# Side-chain replacements in a minibinder for a SAF domain-containing protein

The target is a SAF domain-containing protein from Pseudomonadota.

Target sequence: MKTAWQALGQVDYAVKSSEQGNLKFRRSLYFVKDLQPGDLITPDAVRSVRPAFGLAPKYLASILGCRLVQPVTYGCPVTWEVLDKTAG

Starting binder sequence: SNIDAIVMMLAILLAQIVAYIANGKPVPPYLGKEAVKYIDKVEHPKEVRRKFRKIVDNAKSPRLRSYLETAHEILTMMLQDLEDEEDAD

Computed backbone of the complex, before any changes:
């Protein structure tokens, strides 16, 4: 009978896996303006807020002045995928 | 001191980034990479921010002071996780 103890182990494992979202309570960078491909990231276009779905705040200096390669909207997390890698 | 050197380097690097952006010029990528390296050396983020504020307040040129004000806002955001960790300790 693999049984109640194995089932409890599976639940415990699933709960621990969901805790990978604990980084979501740390800060990261988000766009606070709508931007188009080719637009430069300026200091007023980005803010550091929770949760941590975007780049860590320390990377703000690395993204300033980069150009976008795809459109973004207010509230989108900043990620390397939306930035022109050749610029930085 | 080590902290004073870190603060001055961050002021120079971030103010240059702001100046390039303010003048519509491409930002050299090394500036951001170097700034991140100096952030990684920060052990006392609140003191770094306080000393940076002094550099801003002591700037003689209104244009330089304006760049440094924006740089101070950038620095404040870059240090937020470190300050949160310092508060938790």
């Amino acid at each position: 009978m693999k049984t109640a103890w194995q089932a409890l182990g599976q639940v415990d494992y699933a709960v621990k896996s969901s805790e990978q979202g604990n980084l979501k309570f740390r800060r990261s960078l988000y766009f606070v303006k709508d931007l188009q491909p080719g637009d430069l990231i300026t200091p007023d276009a980005v803010r550091s807020v929770r949760p941590a779905f975007g780049l860590a705040p320390k990377y703000l200096a690395s993204i300033l002045g980069c150009r976008l390669v795809q459109p973004v909207t207010y509230g989108c997390p900043v990620t390397w995928e939306v930035l022109d890698k050749t610029a930085g | 001191s080590n902290i004073d050197a870190i603060v001055m380097m961050l002021a120079i690097l971030l103010a240059q980034i702001v100046a390039y952006i303010a003048n519509g010029k491409p930002v050299p990528p090394y500036l951001g990479k170097e700034a991140v390296k100096y952030i990684d050396k920060v052990e006392h983020p609140k003191e770094v921010r306080r000393k940076f504020r002094k550099i801003v307040d002591n700037a003689k040129s209104p244009r330089l002071r304006s760049y440094l004000e924006t740089a101070h806002e950038i620095l404040t955001m870059m240090l937020q996780d470190l300050e949160d960790e310092e508060d938790a300790d």

All structures and binding changes described here are computed, not measured.

## I39V

Q: Binder I39, in helix 2, only grazes target K58. What is the predicted effect of I39V on complex formation?

A: Complex formation is predicted to be favored, and this variant becomes the working design. Valine is one carbon smaller and still just grazes K58, so the contacts do not explain the gain.

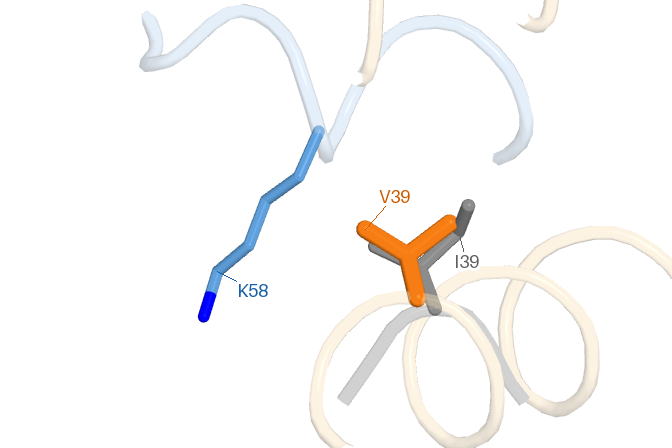
I39V beside target K58, with the old side chain in gray, the new one in orange and target residues in blue. Here and below, any dashes link polar atoms that lie close in one sampled model; the text counts only contacts that most of the models share.

## V27Q

Q: Binder V27, in a loop, rests against target G65. Is V27Q estimated to strengthen, weaken or preserve binding?

A: It weakens binding greatly, by this estimate, and is dropped. The variant has no reliable modelled placement. A longer, polar side chain may fit poorly where the target presents mostly backbone.

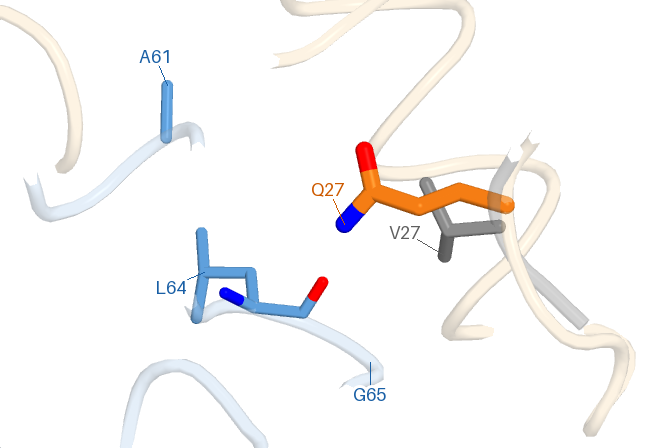
V27Q laid onto the earlier design's pose, near target A61, L64 and G65.

## I21R + A35V

Q: Binder I21, in helix 1, lies against target P43, L64 and G65, while A35, in helix 2, brushes target A61. Would I21R + A35V strengthen the binder's grip?

A: No, the predicted grip is much weaker, and neither replacement is kept. R21 hydrogen-bonds to the backbone of target I41 and L64 and touches T42, while V35 settles against A61. However, binder I17 loses A61, and binder T70 and I74 lose P43. The new bonds probably cannot repay the lost nonpolar packing, though either replacement could be responsible.

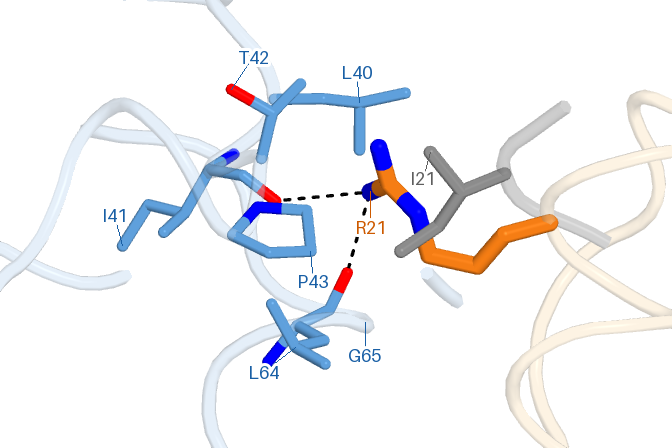
I21R among target I41, T42, P43, L64 and G65.

## T70D

Q: Binder T70, in helix 4, sits against target P43. How is T70D predicted to affect complex formation?

A: Complex formation is predicted to be disfavored, so T70 stays. D70 makes no lasting target contact, and binder I21 loses target G65. Threonine's methyl group probably suits the nonpolar proline ring better than a carboxylate does.

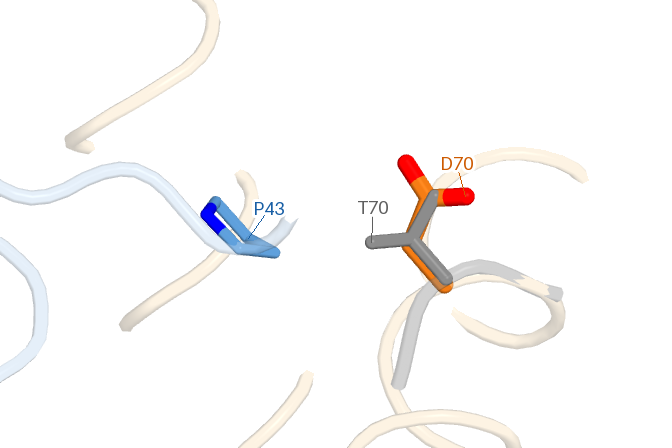
T70D beside target P43.

## Q80L + E85P

Q: In binder helix 4, Q80 leans on target R27 and hydrogen-bonds to S48, while E85 skims target R26. Should Q80L + E85P strengthen, weaken or preserve binding?

A: It weakens binding, by this estimate, and the pair is discarded. L80 still touches R27 but cannot form the side-chain hydrogen bond, and P85 just reaches target R50. Proline also removes a negative charge near arginines and may distort the helix end. New contacts from binder M77, M78 and D81 apparently fall short of compensating, and the two replacements cannot be judged separately.

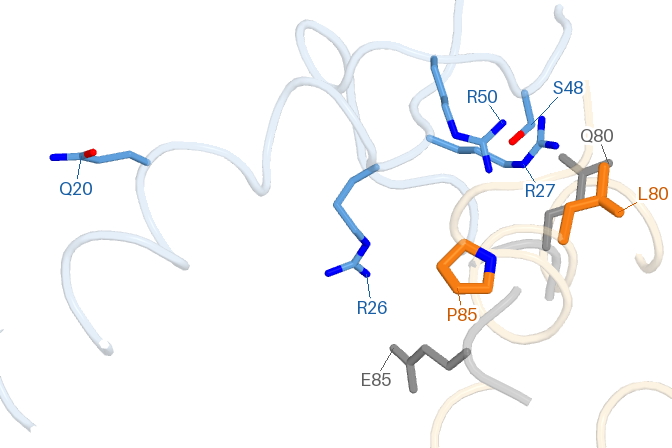
Q80L + E85P near target R26, R27, S48 and R50.

## G32K

Q: Binder G32, in helix 2, makes only glancing contact with target A61 and S62. Would G32K tighten the grip?

A: No, predicted binding is far weaker, and G32 remains. K32 presses on both residues and hydrogen-bonds to the backbone of target L64. Meanwhile, binder I17, V27 and V36 lose target A61, G65 and K58, respectively. The long side chain seems to act as a wedge, gaining contacts at its neighbors' expense.

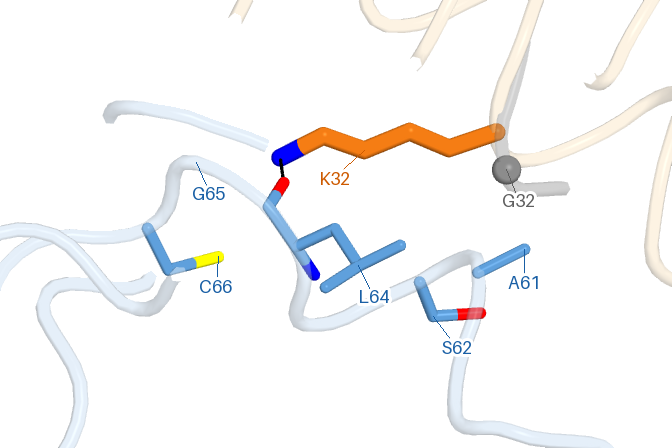
G32K near target A61, S62 and L64.

## M77H

Q: Binder M77, in helix 4, nestles against target R47, S48 and L60. What outcome is predicted for complex formation with M77H?

A: Complex formation is predicted to be strongly disfavored, so methionine stays. H77 keeps S48 and L60 but loses R47, and binder M78 loses target P57. A rigid, polar ring probably follows this surface less well than a flexible, nonpolar chain.

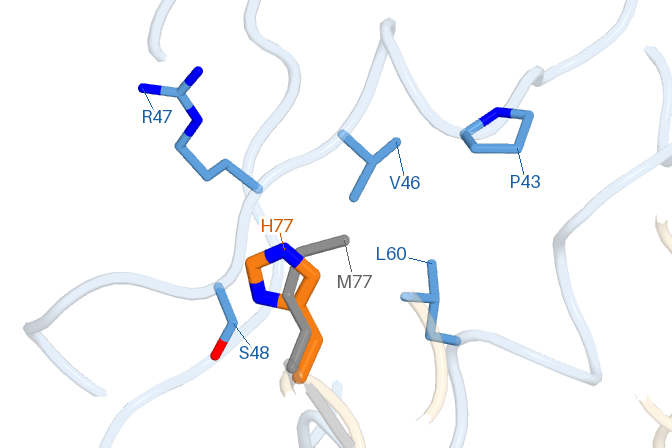
M77H among target R47, S48 and L60.

## T70Y + E85N

Q: Binder T70 contacts target P43, and binder E85 lightly touches target R26. What is the best estimate for T70Y + E85N: stronger, weaker or unchanged binding?

A: Much weaker, by this estimate, and both are set aside. Y70 holds no stable target contact, and N85 only brushes R26. Binder D84 gains packing against target R27, but binder I21 and M78 lose target G65 and P57. Tyrosine may be too bulky beside P43, and asparagine gives up a charge that could attract R26. Either or both may matter.

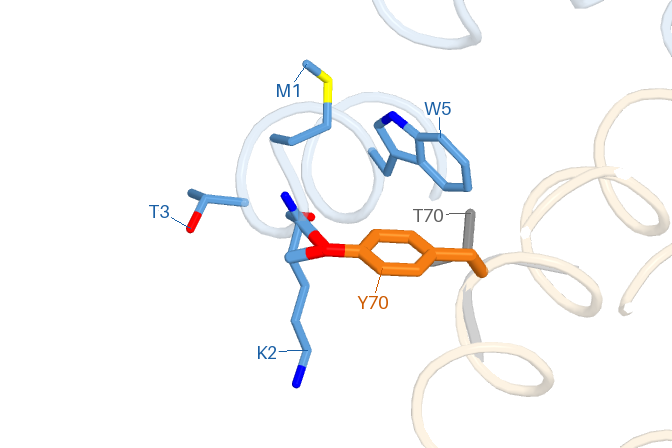
T70Y, with the old binder laid onto the new pose and target M1, K2, T3 and W5 drawn.

## D84N + E85R

Q: Binder D84, in helix 4, forms salt bridges with target R27 and R50, and its neighbor E85 grazes target R26. Would D84N + E85R improve the binder's hold?

A: No, the predicted hold is far weaker, and the working design is unchanged. The modelled arrangement is too uncertain to assign contacts. Together, the replacements remove two negative charges and add a positive one beside three target arginines, which plausibly turns attraction into repulsion.

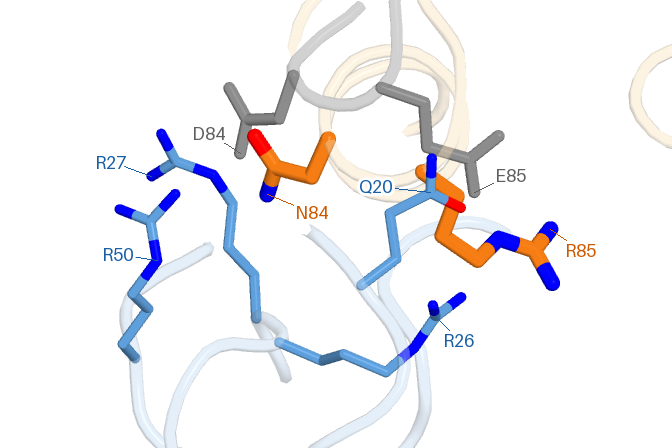
D84N + E85R laid onto the earlier design's pose, near target R26, R27 and R50.

## P26V

Q: Binder P26, in the loop after helix 1, has no consistent contact with the target. What does the prediction say about complex formation with P26V?

A: Complex formation is predicted to be favored, and the working design now carries I39V + P26V. V26 packs against target R67, and binder V27 gains a backbone-to-backbone hydrogen bond with target G65, although binder M78 loses target P57. Removing proline's ring constraint may let the loop settle closer, while valine offers a nonpolar surface to arginine's carbon chain.

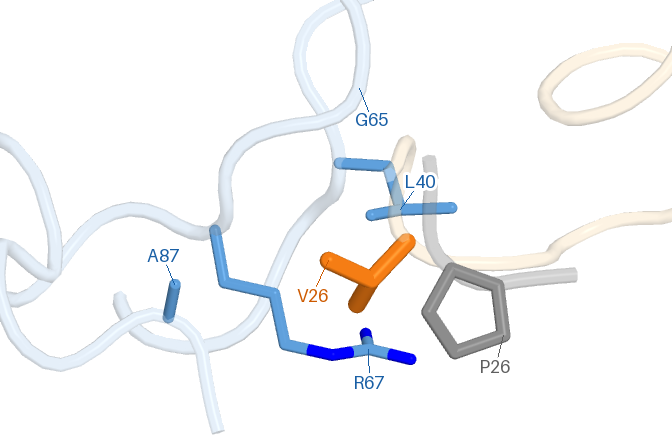
P26V near target L40, G65, R67 and A87.

## V39I + Q80E

Q: Binder V39 grazes target K58, while binder Q80 rests on target R27 and hydrogen-bonds to S48. Is V39I + Q80E expected to strengthen, weaken or preserve binding?

A: It strengthens binding, by this estimate. Position 39 returns to its starting residue, leaving P26V + Q80E as the working design. I39 still only grazes K58. E80 trades the S48 hydrogen bond for a salt bridge with R27, and binder D81 leaves target P57 and also pairs with R27. Better charge matching is a plausible reason, although Q80E is not tested alone.

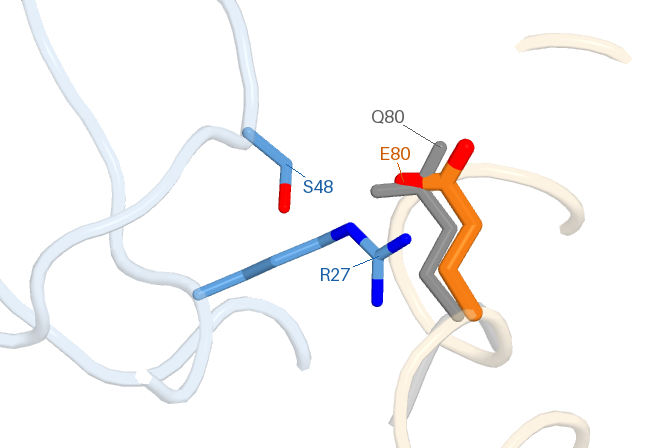
Q80E beside target R27 and S48.

## I17T

Q: Binder I17, in helix 1, packs against target A61 and L64. Would I17T give a firmer grip?

A: No, the predicted grip weakens sharply, and I17 is retained. T17 loses A61 and scarcely reaches L64. Farther away, binder E80 and D81 gain target S48 and P57, but D81 loses its salt bridge with target R27. Threonine is probably too short and polar to cover this hydrophobic patch.

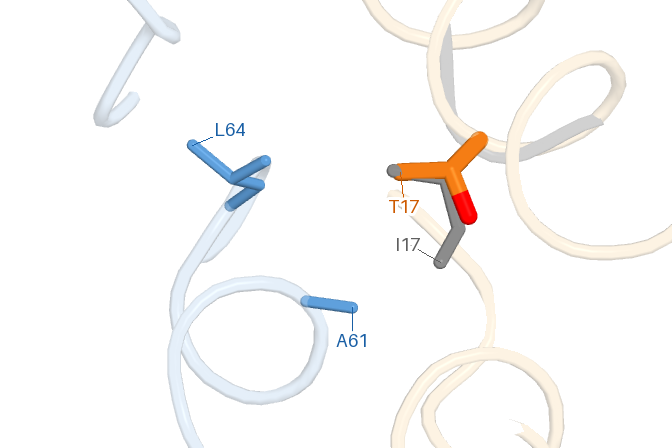
I17T beside target A61 and L64.

## L14F + K33E

Q: Binder L14, in helix 1, skims target A61, and binder K33, in helix 2, skims target S62. How is complex formation predicted to respond to L14F + K33E?

A: It is predicted to be disfavored, and neither replacement carries forward. Both new residues remain marginal contacts, while binder I17 loses A61. The larger F14 may nudge I17 out of place, but the charge reversal at position 33 could also contribute.

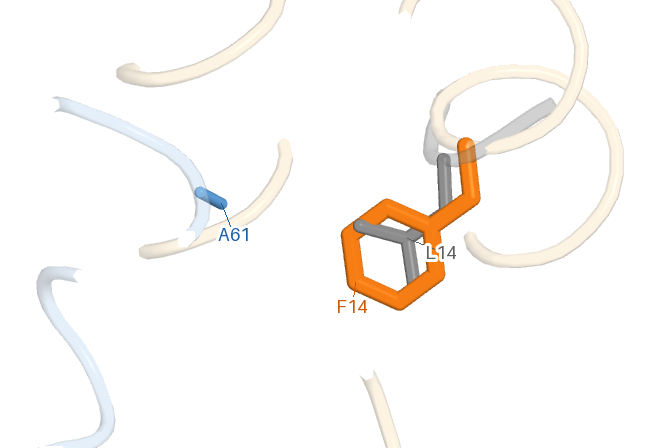
L14F near target A61.

## I21R

Q: In the working design, binder I21 touches target T42, P43, L64 and G65. Should I21R on its own strengthen, weaken or preserve binding?

A: It weakens binding greatly, by this estimate, so I21 stays. R21 again hydrogen-bonds to the backbone of target I41 and L64, but packs only against L64. Despite some gains elsewhere, binder V26 loses target R67, V27 loses its hydrogen bond to G65, and T70 loses P43. Arginine is thus unfavorable even without A35V, probably because a long, charged chain disrupts this close packing.

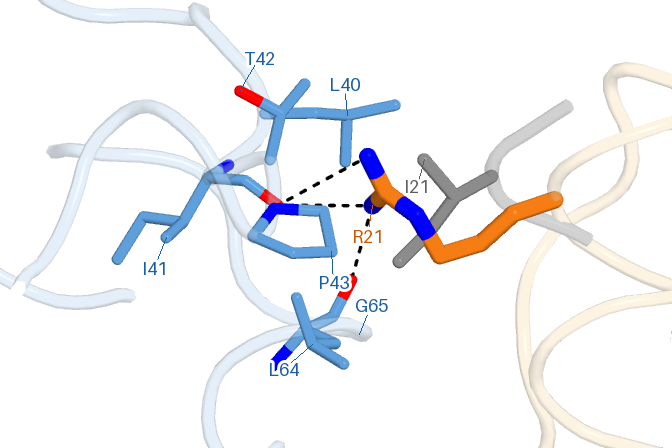
I21R among target I41, T42, P43, L64 and G65.

## T70D

Q: Binder T70 still rests on target P43. With P26V + Q80E in place, would T70D strengthen the grip?

A: No, predicted binding falls steeply, and the variant is dropped. D70 again finds no lasting partner, although binder V27 picks up target L64. Both aspartate and tyrosine fail to keep the P43 contact, suggesting that this spot suits a small, uncharged side chain.

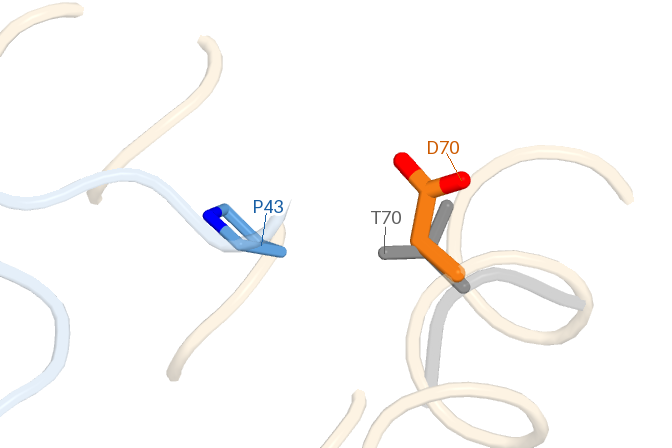
T70D next to target P43.

## D81A

Q: Binder D81, in helix 4, packs and forms salt bridges with target R26 and R27, and hydrogen-bonds to the R27 backbone. What is predicted for complex formation with D81A?

A: Complex formation is predicted to be heavily disfavored, so D81 is kept. A81 merely brushes target R27 and P57. A methyl group can supply neither the salt bridges nor the hydrogen bond, and their loss is the likely cause.

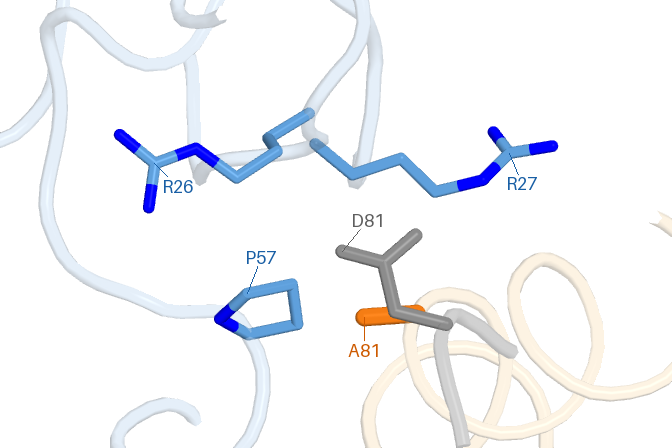
D81A near target R26, R27 and P57.

## I21K

Q: Binder I21 fits against target T42, P43, L64 and G65. Is I21K estimated to strengthen, weaken or preserve binding?

A: It weakens binding substantially, by this estimate, and is not adopted. No dependable bound pose emerges, so the contacts of K21 are unknown. Lysine, like arginine, is long and positive, which supports the inference that this site prefers a compact hydrophobic residue.

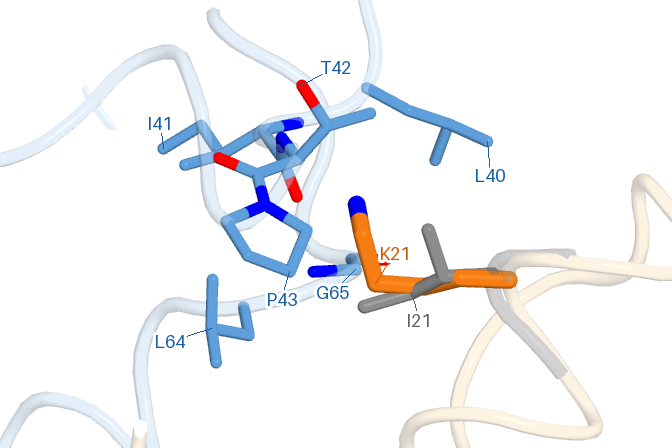
I21K laid onto the earlier design's pose, among target T42, P43, L64 and G65.

## K25E

Q: Binder K25, in the loop after helix 1, lightly touches target L40 and G65. Would K25E strengthen the binder's hold?

A: No, the predicted hold is much weaker, and K25 remains. E25 makes the same faint contacts, so they offer no explanation for the size of the loss.

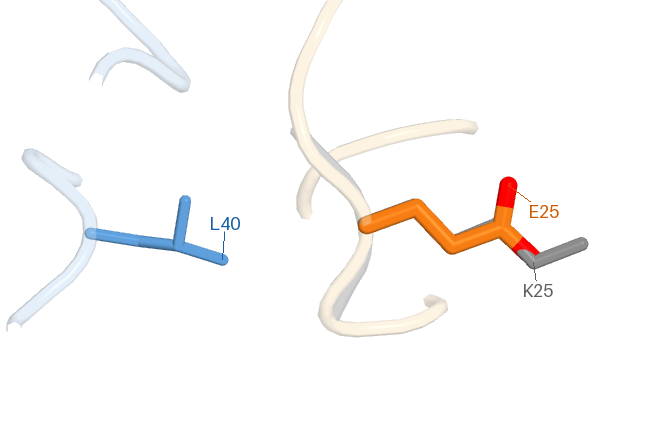
K25E near target L40.

## V36A + E80R

Q: Binder V36, in helix 2, lies against target K58 and Y59, while binder E80 packs and forms a salt bridge with target R27. How is V36A + E80R predicted to affect complex formation?

A: Complex formation is predicted to be strongly disfavored, and both replacements are discarded. A36 loses Y59 and hardly reaches K58, although binder I39 and D40 now pack against K58. R80 still touches R27 but places one positive charge beside another. Lost packing and repulsion could each contribute, and this variant does not separate them.

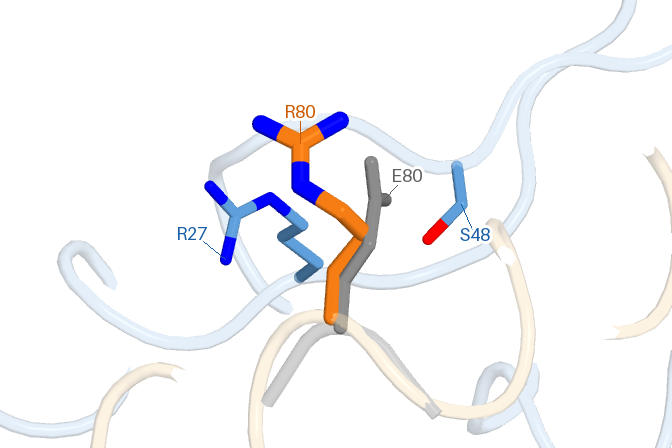
E80R beside target R27 and S48.

## The resulting design: P26V + Q80E

The best design overall differs from the start by P26V + Q80E. It is predicted to bind far better than the starting binder, and its interface is modelled with confidence.

Final binder sequence: SNIDAIVMMLAILLAQIVAYIANGKVVPPYLGKEAVKYIDKVEHPKEVRRKFRKIVDNAKSPRLRSYLETAHEILTMMLEDLEDEEDAD

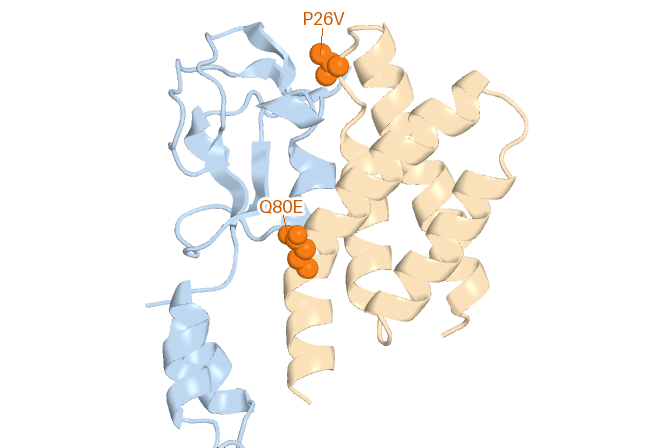
The whole final complex, with the target in pale blue, the binder in pale orange and the side chains that differ from the start as orange spheres.

## What this target wants from a binder

The predictions favor nonpolar cover for the target surface around P43, L60, A61 and L64. Binder I17 and I21 suit branched hydrophobic side chains, position 77 a flexible methionine, and position 70 a small, uncharged residue such as threonine. Binder I74 and M78 also pack here, though neither is varied.

They favor negative charge facing target R26, R27 and R50, supplied by binder E80, D81, D84 and E85. The evidence is clearest for D81, since the others change only in pairs.

At the edges, the predictions favor valines at binder positions 26 and 27, packing against target R67 and G65, with a backbone hydrogen bond from V27 to G65. Binder V36 covers target K58 and Y59, D40 pairs with K58, and P29 rests on A87, although the individual contributions of these three are untested.

The predictions argue against long positive side chains at binder positions 21 and 32, aspartate at 70, glutamate at 25, and the polar replacements tried at 17, 27 and 77. They also argue against removing or reversing the negative charges near the target's arginines. A new hydrogen bond appears to be a poor trade when it displaces the packing around it.